Mutations in a minibinder designed against a Fusobacterium FeS cluster biogenesis protein

The target was an FeS cluster biogenesis domain-containing protein from Fusobacterium. The site consisted mostly of β-strands, together with adjoining loop residues, and the binder was a helical miniprotein of 68 residues.

Target sequence: MKGEHDKMNIVLDEKVEKYMQQKHLSALIIEMTPVGCSCVGIHNHAEPDYLETDKIAEYEKKESYELYVWKEEIKVFIEKDLLPCNEISILGTYNPFNKRVYMHCEIK

Starting binder sequence: SIVDLFKEYLERRNLPPEEARDLVKYFRAVLKGLSPKKKRELRREIRDGIKFGLSVNRMFFILMTAAN

The two are predicted to dock like this:
Amino acid sequence: MKGEHDKMNIVLDEKVEKYMQQKHLSALIIEMTPVGCSCVGIHNHAEPDYLETDKIAEYEKKESYELYVWKEEIKVFIEKDLLPCNEISILGTYNPFNKRVYMHCEIK
Amino acid sequence: SIVDLFKEYLERRNLPPEEARDLVKYFRAVLKGLSPKKKRELRREIRDGIKFGLSVNRMFFILMTAAN
């Protein structure tokens, strides 16, 4: 067991967890995405996405991702370019018109 | 119009039609509470979303942040 990886904390919003249970999803991916803005320029941000169950085995084989398991329940694939970090928060925002939970990610 | 601009953004995301329609409903609800200044800021954010290919997740967060 590698001590450094055991100290990284993943915080998962209850709204995201409940939505995933409802949709029978068990995995997330978090990728580095460049984001442009007219006022600030280009920044790198963490972009979360729901990973379909039939894609999980594919991502387990990819060397560019590190796999973490949240509460022995949800597999979280994090692009290695985002690491190391102390904490990743995956937050959810509910759309009442389609009942989908849209996500955003914060890295510390 | 700003609604037409948002629909253009959504077309570029290649979303299922029902999701796009529901996002437009949410967008219209957000617009009802915005000052003219915030509407101008939101128009710029949508133009940036088109130009830089922002994800639907990020665009929805922008809308939620703009809501009062």

All structures and changes in binding described here were computed from modelled complexes, and none was measured. In each trial, a mutation was made in the best binder so far, the incumbent, and the variant was compared with it.

Trial 1. R58V, in helix 4 of the binder, was predicted to weaken binding. A long, positively charged side chain gave way to a short, β-branched one that generally suits helices less well. Neither design could be placed reliably on the target, so no contact explained the decline. The starting design remained the incumbent.

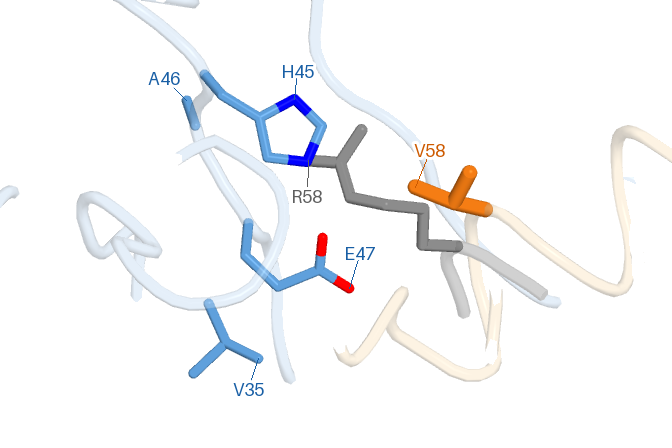
R58V is shown with the old side chain in gray, the new one in orange, and target residues V35, H45, A46 and E47 in blue. Here and below, any dashes link polar atoms that lie close in one sampled model; some don't hold up in repeat predictions, and the text doesn't count them.

Trial 2. With L23Y, in helix 2, computed binding went down. Tyrosine is bulkier and more polar than leucine, but the binding mode was uncertain both before and after the mutation, leaving the cause unresolved. L23 was retained.

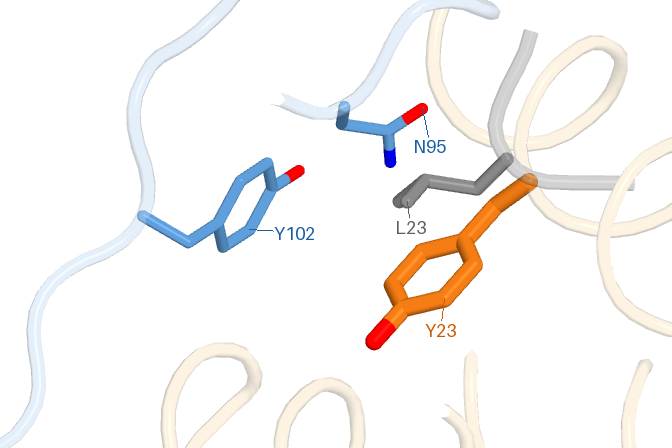
L23Y is shown with target residues N95 and Y102.

Trial 3. L54W, in the loop between helices 3 and 4, was predicted to boost binding greatly. The binder, previously without a reliable placement, now adopted a defined one in which W54 hydrogen-bonded to the backbone of target G36. The indole NH of tryptophan can donate a hydrogen bond, as a leucine side chain cannot, and this plausibly anchored the loop where glycine leaves the target backbone accessible. The variant became the incumbent.

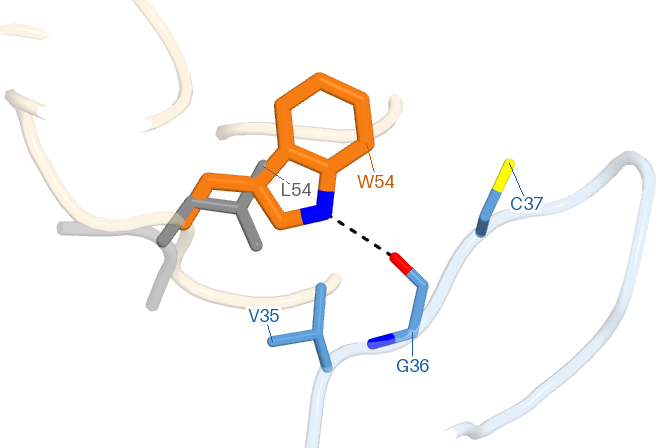
L54W is shown with target residues V35, G36 and C37.

Trial 4. F61L, in helix 4, was computed to be strongly unfavorable. In the incumbent, F61 rested against target H104, whereas the leucine variant had no dependable position on the target. Leucine is also hydrophobic, so the loss suggested that the size or flat aromatic face of phenylalanine mattered for packing against histidine. F61 was kept.

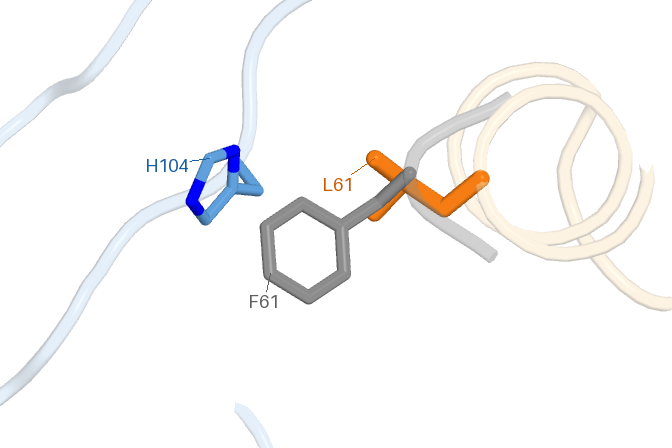
F61L is shown with target residue H104.

Trial 5. Predicted affinity was much lower with W54V. The hydrogen bond from this loop position to the backbone of target G36 disappeared, and valine made no persistent contact in its place. Binder D48 also stopped packing against target S38. Both aliphatic residues, leucine and valine, had thus fared poorly here, consistent with a need for the reach and hydrogen-bond donor of tryptophan, which stayed.

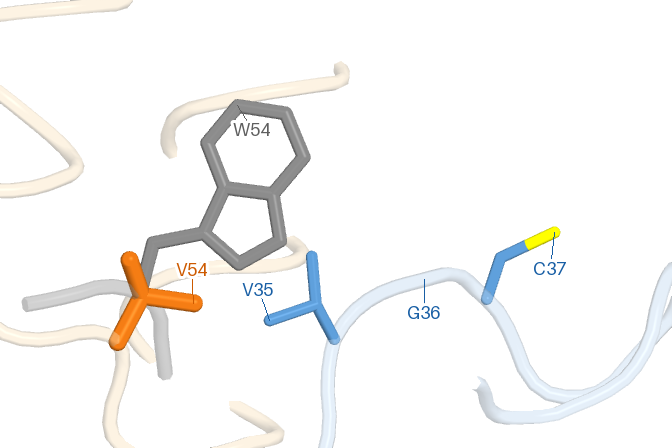
W54V is shown with target residues V35, G36 and C37.

Trial 6. N57S, in helix 4, was predicted to diminish binding sharply. N57 had hydrogen-bonded to target E47 and to the backbone of P48 and M103, while also packing against M103. With serine, the arrangement of the complex became uncertain. The asparagine amide can donate and accept hydrogen bonds, and the shorter serine probably could not bridge these separate stretches of the target. The incumbent was unchanged.

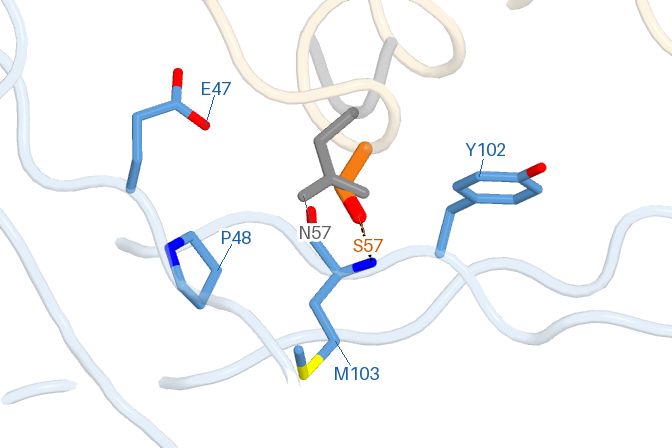
N57S is shown with target residues E47, P48, Y102 and M103.

Trial 7. Computed binding fell steeply with F61N. The phenyl ring that had lain against target H104 was replaced by a small polar amide, and the binder could no longer be positioned with confidence. Loss of a broad nonpolar packing surface was a likely cause, and the mutation was set aside.

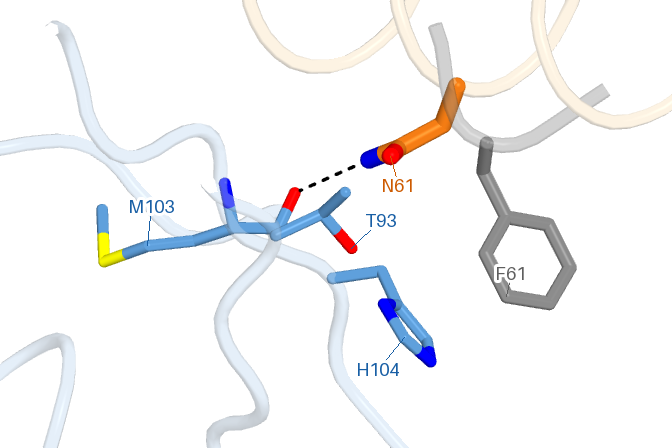
F61N is shown with target residues T93, M103 and H104.

Trial 8. F61Q was predicted to weaken binding greatly. Glutamine is longer than asparagine and better suited to a helix, yet it too left the complex poorly defined. Extra reach apparently did not compensate for removing the ring from target H104, and F61 again stayed.

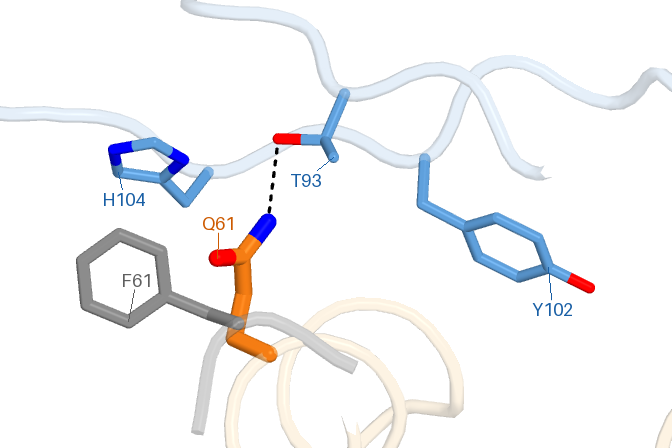
F61Q is shown with target residues T93, Y102 and H104.

Trial 9. Y26F, in helix 2, gave a much lower predicted affinity. Y26 had packed against target N95, P96 and F97, where a strand runs into a loop. Although only the hydroxyl was removed, no reliable binding mode remained. The hydroxyl may have contributed to the fit, but no hydrogen bond from Y26 to the target was seen, so the contacts did not explain the size of the loss. Y26 was retained.

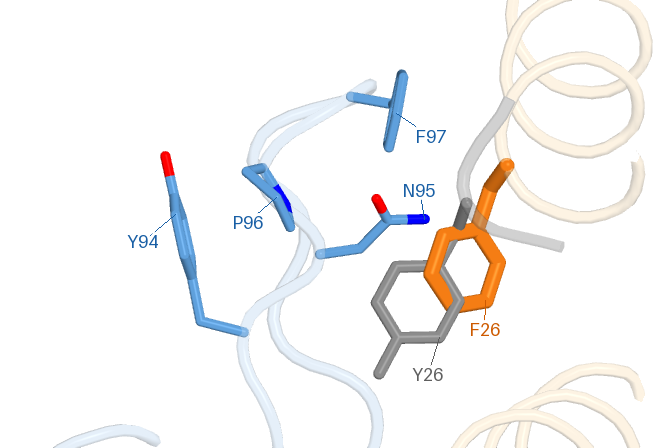
Y26F is shown with target residues Y94, N95, P96 and F97.

Trial 10. S55P, in the binder loop next to W54, was predicted to strengthen binding greatly. Serine had hydrogen-bonded to target E47, and proline packed against that residue instead. Because proline restricts the backbone, it may have held the loop and the start of helix 4 in a shape suited to the target, outweighing the lost hydrogen bond. L54W+S55P became the incumbent.

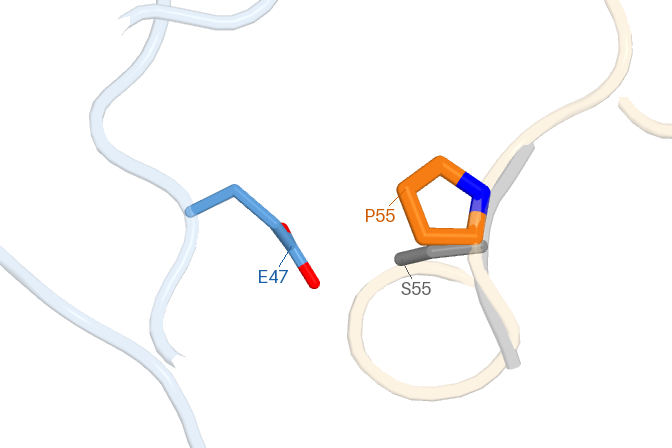
S55P is shown with target residue E47.

Trial 11. D48M, in helix 3, was computed to be highly unfavorable. D48 had packed against target S38 and hydrogen-bonded to its side chain and backbone, whereas the largely nonpolar methionine only grazed target C37. The binder also lost the packing of F52 against S38 and the hydrogen bonds from W54 to G36 and from N57 to E47. These wider losses suggested that the aspartate helped align neighboring parts of the interface, and it was kept.

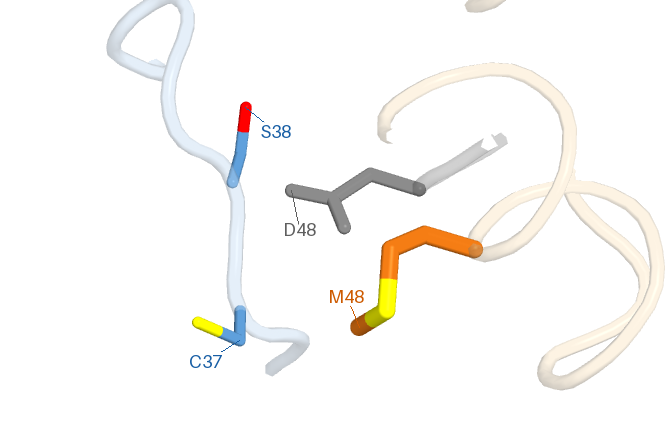
D48M is shown with target residues C37 and S38.

Trial 12. With D48Q, computed binding dropped sharply. Although glutamine can form hydrogen bonds, it neither preserved those to target S38 nor found another lasting contact. Binder F52 lost its packing against target C37 and S38, and W54 lost its bond to the G36 backbone. A neutral amide seemed a poor substitute for a carboxylate, which is a stronger acceptor for a serine hydroxyl and backbone NH. The incumbent stood.

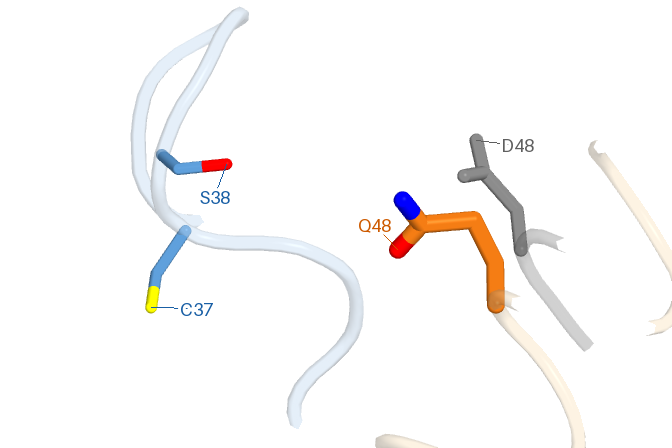
D48Q is shown with target residues C37 and S38.

Trial 13. F61H was predicted to diminish binding greatly. Histidine still packed against target H104, and binder R58 gained contact with target E47. However, the binder lost hydrogen bonds from D48 to the S38 backbone, from W54 to the G36 backbone and from N57 to E47. The smaller, more polar ring may have seated helix 4 differently, disturbing bonds elsewhere. F61 was retained, its four replacements together pointing to a need for a ring that was both aromatic and hydrophobic.

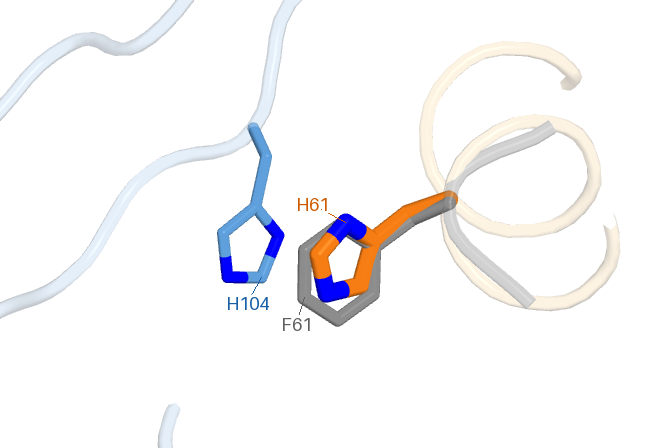
F61H is shown with target residue H104.

Trial 14. Y26F, this time made in the L54W+S55P incumbent, was again computed to be strongly unfavorable. Tyrosine had still lain against target N95, P96 and F97, and phenylalanine once more left the binder's placement uncertain. The gain from S55P had not made the hydroxyl dispensable, and Y26 stayed.

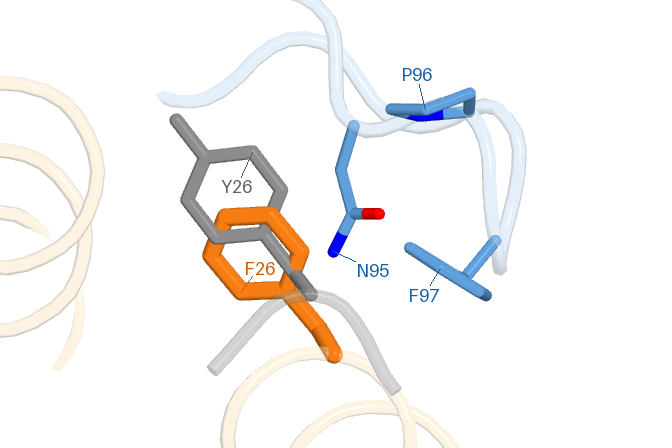
Y26F is shown with target residues N95, P96 and F97.

Trial 15. Predicted affinity was far lower with E19S, in helix 2. E19 had packed against target R100, formed a salt bridge with it and hydrogen-bonded to target Y102. The serine variant yielded no well-defined complex. Being short and neutral, serine could not pair with the arginine's charge and probably could not reach the tyrosine. The mutation was not carried forward.

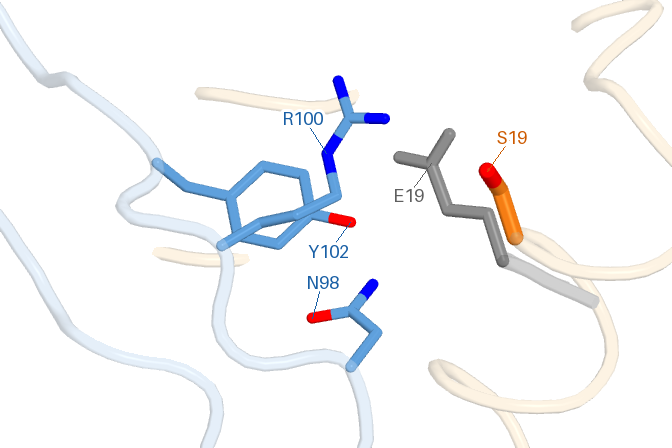
E19S is shown with target residues N98, R100 and Y102.

Trial 16. M64A, in helix 4, was predicted to strengthen binding. Methionine and alanine both packed against target T93, so the contacts alone did not account for the gain. Alanine favors helices and has no flexible side chain to immobilize, and its small size may have let the helix sit more comfortably against the strand. L54W+S55P+M64A became the incumbent.

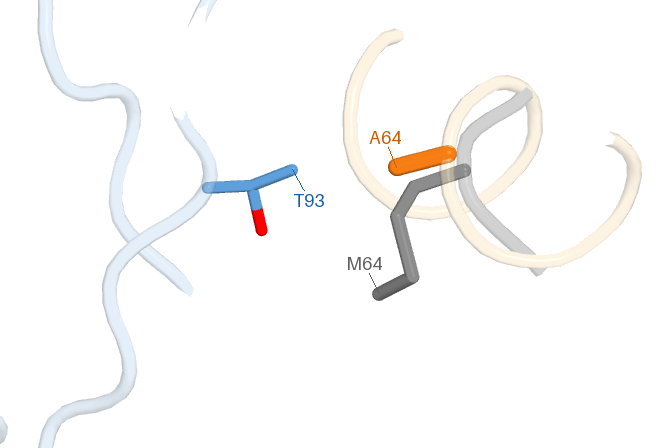
M64A is shown with target residue T93.

Trial 17. D48E left computed binding essentially unchanged. Glutamate preserved the hydrogen bonds to the side chain and backbone of target S38, though not the packing that aspartate had made there. Set beside the methionine and glutamine variants, this suggested that the carboxylate mattered more than the exact length of the side chain. With no clear gain, D48 was retained.

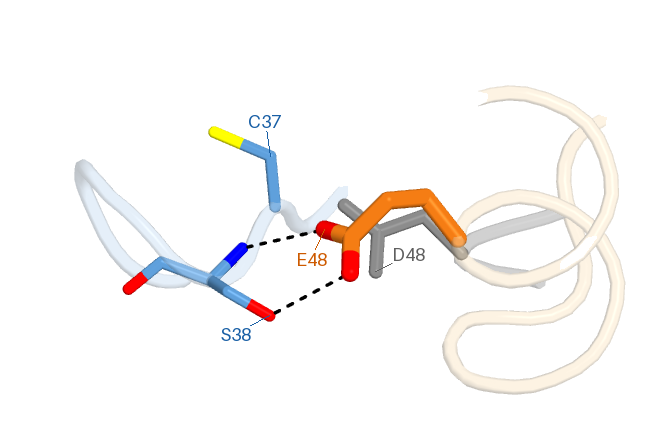
D48E is shown with target residues C37 and S38.

The best design overall carried L54W+S55P+M64A. Its predicted affinity was much higher than that of the starting design, and its interface was modelled with confidence.

Final binder sequence: SIVDLFKEYLERRNLPPEEARDLVKYFRAVLKGLSPKKKRELRREIRDGIKFGWPVNRMFFILATAAN

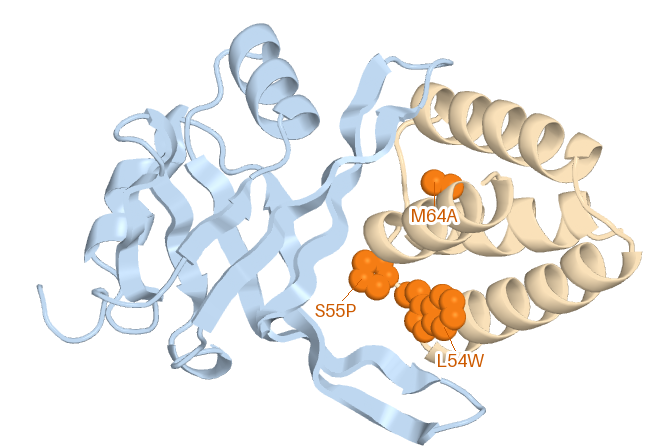
The final complex is shown with the target in pale blue, the binder in pale orange, and the side chains of W54, P55 and A64 as orange spheres.

Taken together, the predictions favored a binder that combined specific hydrogen bonds, including bonds to the target backbone, with aromatic packing. Along target G36 to S38, they favored tryptophan at binder position 54 and a carboxylate, either aspartate or glutamate, at 48. Beside target E47, they favored proline at 55 and an asparagine at 57 that also reached P48 and M103. Further along helix 4, phenylalanine at 61 suited target H104, and a small alanine at 64 suited T93. On helix 2, the preferred residues were glutamate at 19, facing target R100 and Y102, and tyrosine at 26, against N95 to F97.

Other binder residues completed the modelled interface but were never varied, so their importance remained untested. F52 covered target G36 to S38, V56 met Y102, F60 lay against T93 to N95 and Y102, and D22, K25 and A29 gathered around F97.

The predictions disfavored aliphatic residues at binder position 54, neutral replacements at 48, serine at 19 or 57, and leucine or polar residues at 61, as well as removal of the Y26 hydroxyl. They also favored keeping L23 and R58, which in the final complex packed against target Y102 and V35 respectively, although their alternatives were tried only while the binding mode was uncertain.